Scientist: The target is a phage minor structural protein, with this sequence: MTETLPTWAMLLAAVIGSGATGTFTAWLLKRFDKPTVLDRAVRELLLCRLEDLRHEMVADHHGVADEDLKGRSQRLYDLYHEMGGNGHGTALNQDIQQAPIAPRQ

The starting binder is: LSPRLVKLLKRIAKVREQYAVLIKEGKGEVKENSSRDMSDVYAALAEHAIKLKKAPEDKKEGIEDEMEAGIKKHEKLIKALEKAKAAQN

Structure prediction before any mutation:
Amino acid sequence: MTETLPTWAMLLAAVIGSGATGTFTAWLLKRFDKPTVLDRAVRELLLCRLEDLRHEMVADHHGVADEDLKGRSQRLYDLYHEMGGNGHGTALNQDIQQAPIAPRQ
Amino acid sequence: LSPRLVKLLKRIAKVREQYAVLIKEGKGEVKENSSRDMSDVYAALAEHAIKLKKAPEDKKEGIEDEMEAGIKKHEKLIKALEKAKAAQN
Repeated sequence: MTETLPTWAMLLAAVIGSGATGTFTAWLLKRFDKPTVLDRAVRELLLCRLEDLRHEMVADHHGVADEDLKGRSQRLYDLYHEMGGNGHGTALNQDIQQAPIAPRQ
Repeated sequence: LSPRLVKLLKRIAKVREQYAVLIKEGKGEVKENSSRDMSDVYAALAEHAIKLKKAPEDKKEGIEDEMEAGIKKHEKLIKALEKAKAAQN
């Protein structure tokens, strides 16, 4: 099947950026004509951003999450949860919240 | 989607990409501030999507105005961050 993607699905894929996550989200968004599809799309974007933040914590901050990072993660998670997200987003936020605020020596 | 909302989403996608470049190429505070601002882009998108879902048709223009104001704010922040990145190198 070679259906053209709706314009909004292409735009949301661009907001996510590149890679497999963007392609998956674009596939989900091809059903945009229903309100629940938009909710799913935004939820997926929030989940991908939470994954990015956890990756930054591990890769760039060596497992440390300062109060600003914890605050950003919690805000994104609260929106994710309000839009019906669970499971994976909860675990990502928990990892960030449980991380130390300062490096151990 | 309205034609205005589609145009706003295209501008948001550009803003996100500009922040992604700043995160990839920037160092120190440029990278950190760009990551923070990018998270704000995603949070604002989610908040506006929730509002648009609940809003009566005659209130949607106001929400789109808020989206546009946020985009203009980010465009200014990106210019400042690009200048700061150039000063680092």

Colleague: All structures and binding outcomes here are predicted by a model, not measured.

Scientist: What does L9A+I50V do to the binder?

Colleague: It scores below the starting design, which remains the parent. On binder helix 2, Ile50 lies against target Glu82 and Met83, while the shorter valine reaches only Met83. Ala9, on helix 1, just grazes the target. Thinner packing may be the cost, though neither change is isolated.

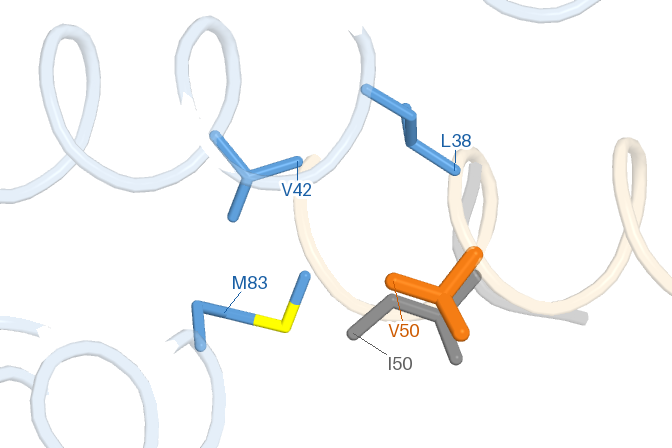
I50V near target Leu38, Val42 and Met83, with the old binder overlaid on the new pose, the old side chain gray, the new orange and target residues blue. Here and below, any dashes link polar atoms that lie close in one sampled model; the text counts only contacts that most of the models share.

Scientist: And V6K+A46G?

Colleague: The calculation favors it, and it becomes the parent. Binder position 6 loses a faint contact with target Leu11. Ala46 rests on target Leu46 and Leu79, whereas glycine only skims the surface. The binder shifts, its Ser39 gaining a hydrogen bond to target Arg72 and its Ala49 meeting target Val42. Removing a methyl may let helix 2 settle better.

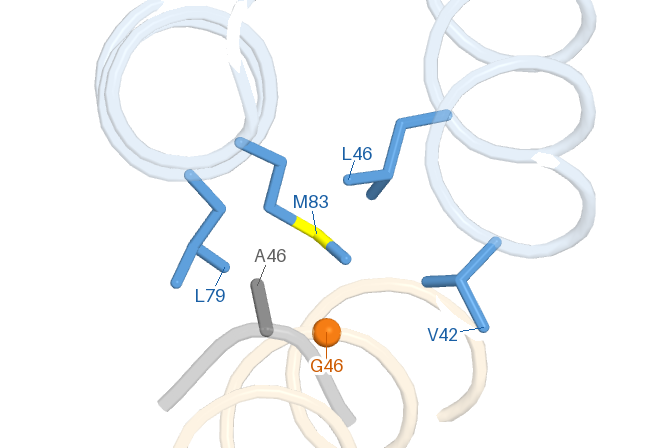
A46G beside target Val42, Leu46, Leu79 and Met83.

Scientist: How does S35G+L45V fare?

Colleague: It is predicted to be strongly deleterious. On helix 2, binder Ser35 hydrogen-bonds to target Arg49, Glu56 and Arg72. Glycine keeps only the backbone bond to Arg49, and the pose moves. Binder position 45 contacts target Val42 either way, so the missing hydroxyl is the likelier cause.

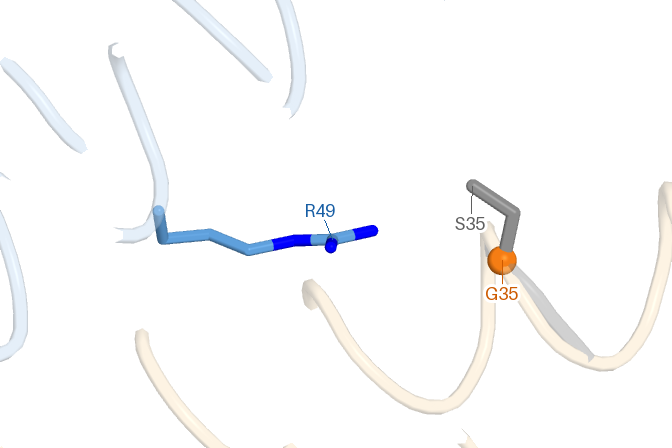
S35G by target Arg49, with the old binder overlaid on the new pose.

Scientist: What about S35D+A43V?

Colleague: It scores far below the parent, with no reliable placement of the binder. Aspartate would bring negative charge near target Glu56, and valine would add bulk where binder Ala43 meets target Arg75, but both explanations are guesses.

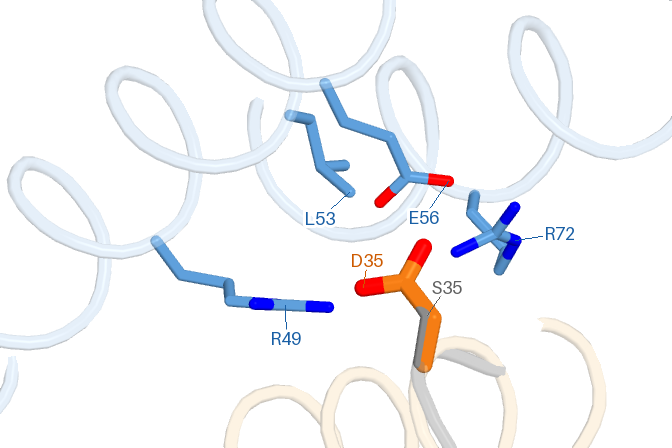
S35D overlaid on the earlier pose, with target Arg49, Leu53, Glu56 and Arg72.

Scientist: What comes of R16M+K27R?

Colleague: It is predicted to be beneficial and is carried forward. Binder position 16 is on helix 1 and position 27 is in a loop. Neither holds a stable target contact before or after, so contacts don't explain the gain.

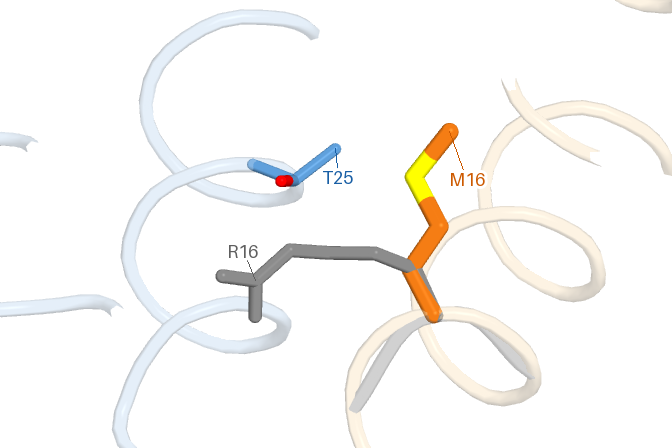
R16M near target Thr25, with the old binder overlaid on the new pose.

Scientist: And the trial with R36E+A43M?

Colleague: The calculation disfavors it. Binder Arg36, on helix 2, forms a salt bridge with target Asp68, and glutamate puts like charges together instead. Met43 extends alanine's contact with target Arg75 to Leu76 and Leu79, while binder Asp40 switches from target Arg75 to Arg72, and binder Ser39 loses its Arg72 bond. Repulsion and rearrangement may outweigh the added packing.

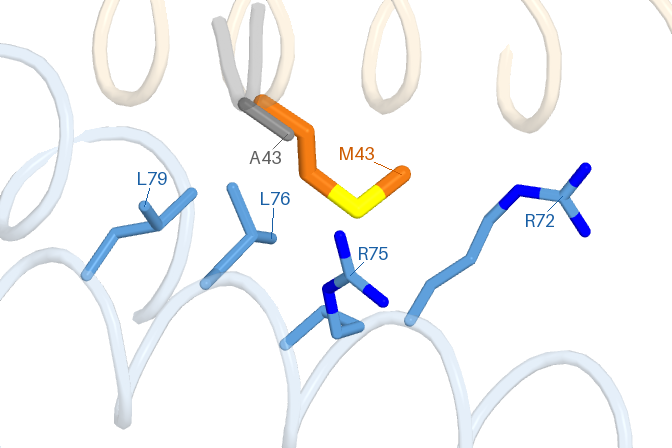
A43M among target Arg72, Arg75, Leu76 and Leu79.

Scientist: How about L1Y+S35Q?

Colleague: That scores below the parent. The binder's first residue only brushes the target either way. The longer Gln35 reaches target Asp60 but gives up serine's side-chain bonds to Arg49 and Glu56, and binder Glu32 loses its bond to target His61. The new bond seems a poor substitute.

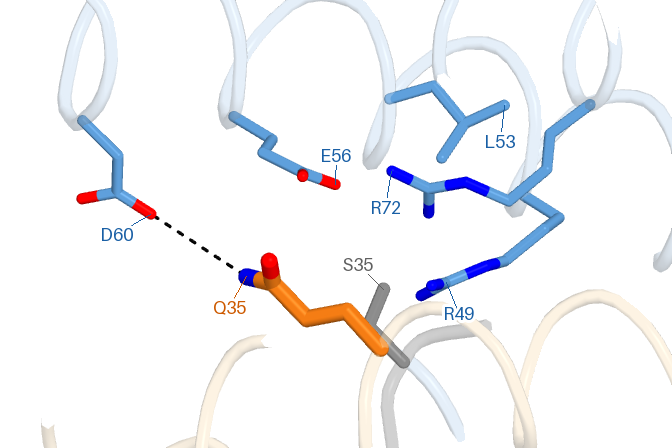
S35Q with target Arg49, Leu53, Glu56, Asp60 and Arg72.

Scientist: What happens with R36H+S39Y?

Colleague: It is heavily disfavored, and the binder's position becomes uncertain. In the parent, the small Ser39 on helix 2 hydrogen-bonds to target Arg49 and Arg72. A tyrosine ring may not fit there, though replacing binder Arg36 could also contribute.

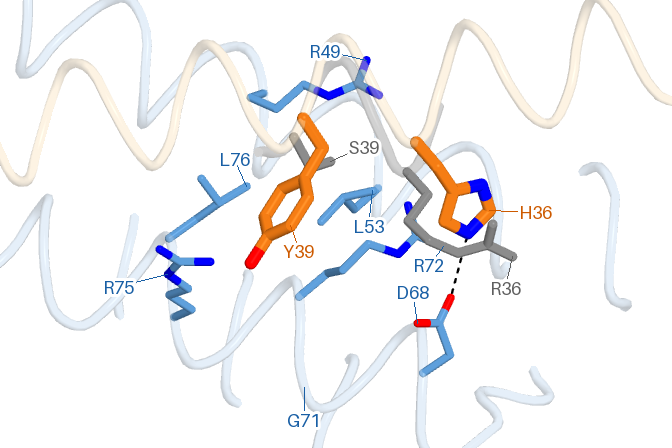
R36H+S39Y near target Arg49, Asp68, Arg72 and Arg75.

Scientist: And K31G+R36G?

Colleague: It is predicted to be neutral, so the parent stays. These helix 2 changes remove salt bridges to target Asp60 and Asp68. However, the binder's Gly36 backbone bonds to target Arg72, and its Asp40 pairs with that arginine too. The original bridges appear dispensable, or are compensated.

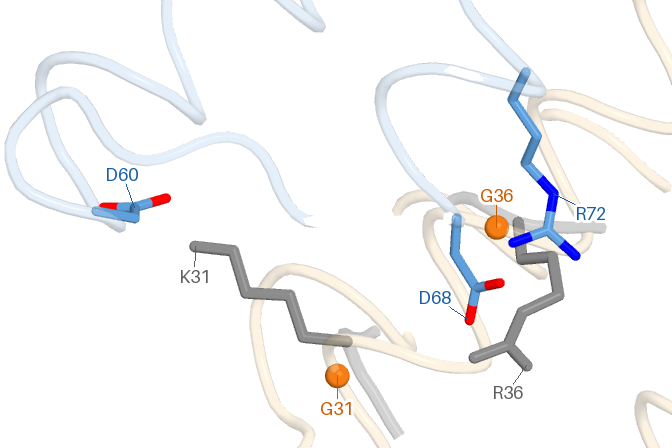
K31G+R36G with target Asp60, Asp68 and Arg72.

Scientist: Where does S39E+E47Y land?

Colleague: It scores far below the parent. Binder Glu39 forms salt bridges with target Arg49, Arg72 and Arg75, but the pose moves, breaking the links from binder Lys31, Glu32 and the Ser35 backbone. Tyr47 also loses glutamate's bridge to target Arg75 and most of its contact with Leu79. Attractive charges may not help if they displace the helix.

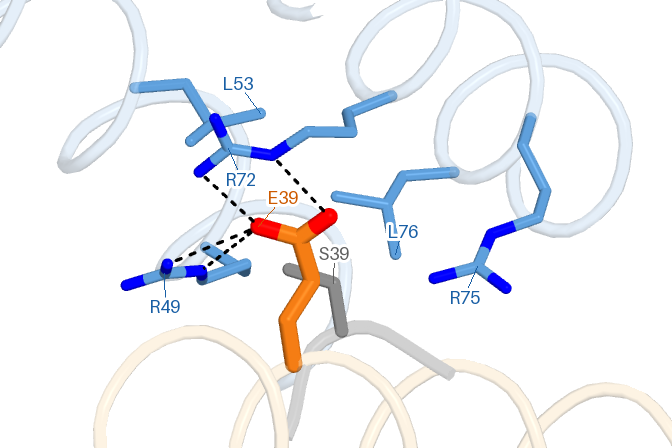
S39E among target Arg49, Leu53, Arg72, Arg75 and Leu76.

Scientist: What does L5I+R36V give?

Colleague: It is predicted to be very deleterious, with no dependable pose. The parent's Leu5, on helix 1, only grazes target Leu38. Since glycine is tolerated at binder position 36, losing the bridge to target Asp68 seems insufficient as an explanation. The beta-branched replacements may suit these helical sites poorly.

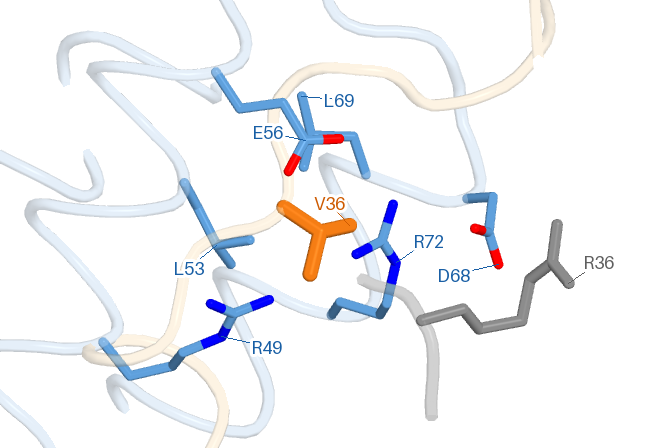
R36V overlaid on the earlier pose, near target Glu56, Asp68, Leu69 and Arg72.

Scientist: And S39Y+K54I?

Colleague: The calculation strongly disfavors it and cannot place the binder reliably. Isoleucine cannot keep binder Lys54's salt bridge to target Glu82. Still, both trials with Tyr39 lose the pose, which suggests crowding where serine meets the target's arginines.

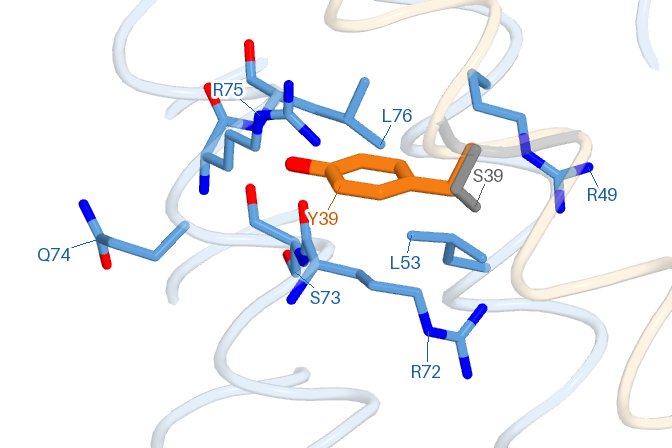
S39Y overlaid on the earlier pose, near target Arg49, Arg72, Arg75 and Leu76.

Scientist: How does M38A+A44S do?

Colleague: It scores above the parent and replaces it. On helix 2, binder Met38 leans on target Arg49, which alanine hardly reaches. Position 44 brushes target Arg75 before and after. Trimming methionine might give Arg49 room, but no new contact accounts for the gain.

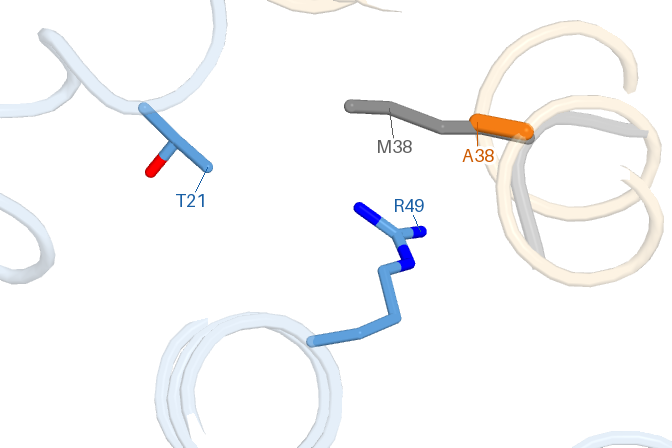
M38A beside target Thr21 and Arg49.

Scientist: What about L45Y+E47I?

Colleague: It is strongly disfavored. Binder Tyr45 keeps leucine's contact with target Val42 and adds target Leu45. Ile47 still lies against target Leu79 but cannot pair with Arg75. That lost charge may matter more than the extra packing.

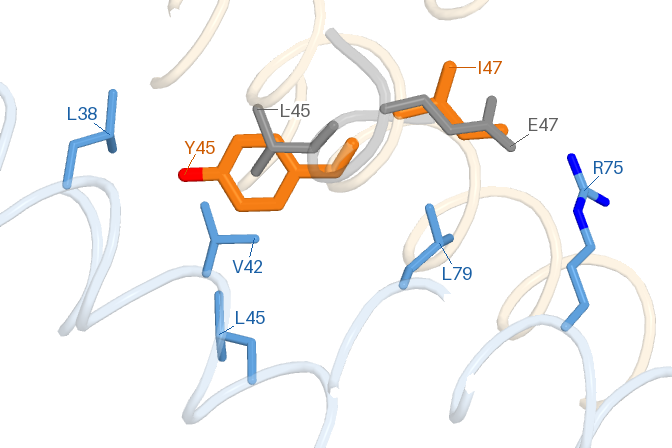
L45Y+E47I with target Leu38, Val42, Leu45, Arg75 and Leu79.

Scientist: And S35A+E47D?

Colleague: This pair scores far below the parent. Binder Ala35 makes backbone bonds to target Arg49 and Arg72, but has no hydroxyl for Arg49 and Glu56. Asp47 retains the charge, yet loses the bridge to target Arg75 and scarcely reaches Leu79, so length probably matters too.

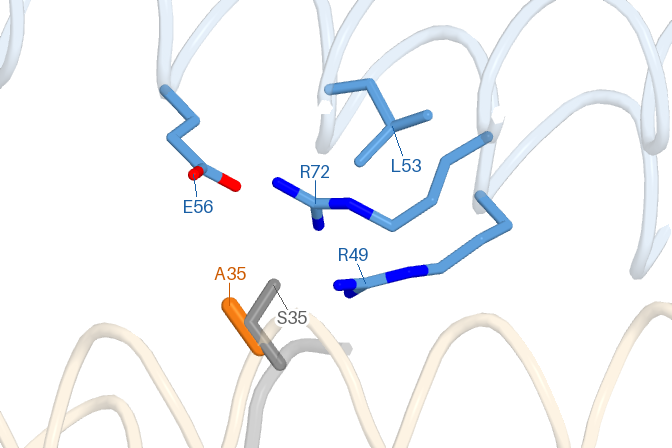
S35A with target Arg49, Leu53, Glu56 and Arg72.

Scientist: What is the prediction for S35Q+E47L?

Colleague: It is predicted to be deleterious. Binder Gln35 again trades serine's side-chain bonds for one to target Asp60, and the bond to target His61 disappears. Leu47 keeps target Leu79 but drops the Arg75 bridge. The loss is milder than with Ala35, perhaps because glutamine still offers a polar group, though the accompanying changes differ.

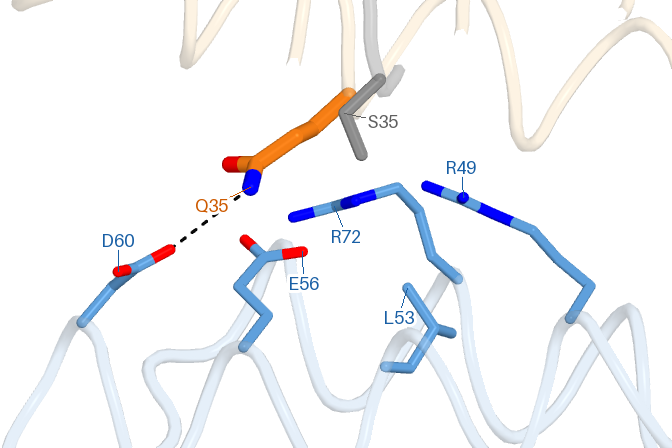
S35Q among target Arg49, Leu53, Glu56, Asp60 and Arg72.

Scientist: How does M16H+K31H compare?

Colleague: It scores far below the parent, whose Met16 now rests on target Thr25. Histidine keeps that contact, while binder Glu17 loses target Gly22. His31 replaces lysine's salt bridge to target Asp60 with a hydrogen bond. Because Gly31 is tolerated in an earlier pair, suspicion falls on the more polar residue at 16, but the contacts hardly explain so large a drop.

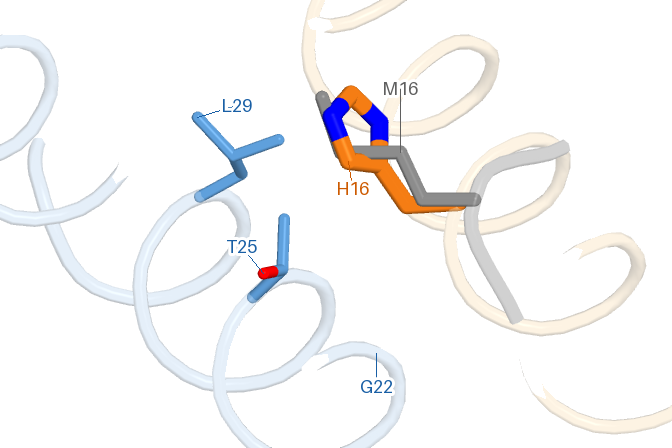
M16H near target Gly22, Thr25 and Leu29.

Scientist: And L9M+K54T?

Colleague: It is predicted to be neutral and isn't kept. Binder Met9 contacts target Leu38 as leucine does. Thr54 gives up the bridge to target Glu82, suggesting that pairing is optional and pointing further to Tyr39 as the problem in S39Y+K54I.

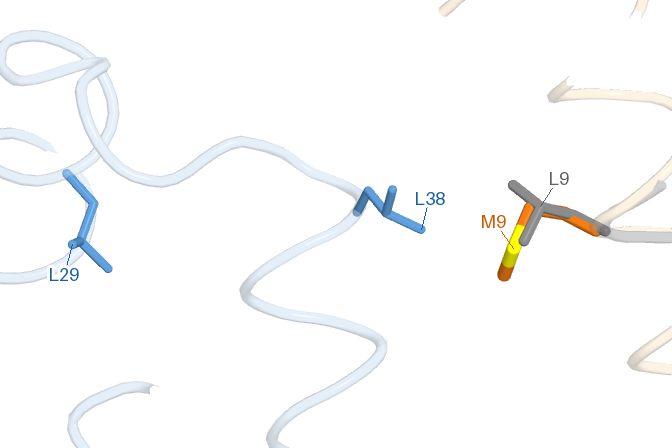
L9M beside target Leu29 and Leu38.

Scientist: Which design is best overall?

Colleague: The one carrying V6K+R16M+K27R+M38A+A44S+A46G. It scores far above the start and has a confidently predicted interface: LSPRLKKLLKRIAKVMEQYAVLIKEGRGEVKENSSRDASDVYASLGEHAIKLKKAPEDKKEGIEDEMEAGIKKHEKLIKALEKAKAAQN

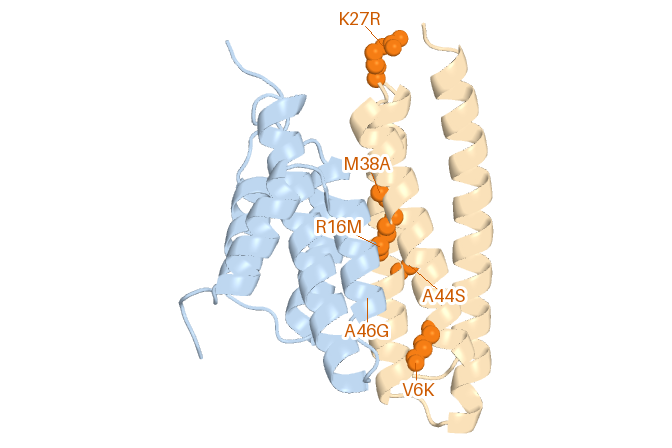
The final complex, with the target pale blue, the binder pale orange and side chains that differ from the start as orange spheres.

Scientist: What does this target want from a binder?

Colleague: The predictions favor a closely seated helix 2, although paired changes make each residue's role an inference. They favor small hydroxyl side chains at binder positions 35 and 39, with Ser35 bonding to target Arg49 and Glu56, and Ser39 to target Arg49 and Arg72. Binder Glu47 has both the charge for target Arg75 and the length to lie against Leu79. Every trial replacing one of these three scores lower.

Around them, binder Tyr42 contacts target Leu45 and Arg49, binder Leu45 and Ala49 cover target Val42, and binder Ile50 meets target Glu82 and Met83. Helix 1 adds nonpolar contacts, with Leu9 on target Leu38 and Met16 on target Thr25. Small residues at binder positions 38 and 46 accompany gains, while the salt bridges from positions 31, 36 and 54 appear negotiable.

The predictions disfavor designs with bulk or negative charge at binder positions 35 and 39, no hydroxyl at 35, or a shorter or uncharged residue at 47. Those with glutamate, histidine or valine at 36, or histidines at both 16 and 31, also score lower. Extra contacts are not favored when they come at the expense of the polar network around the target's arginines.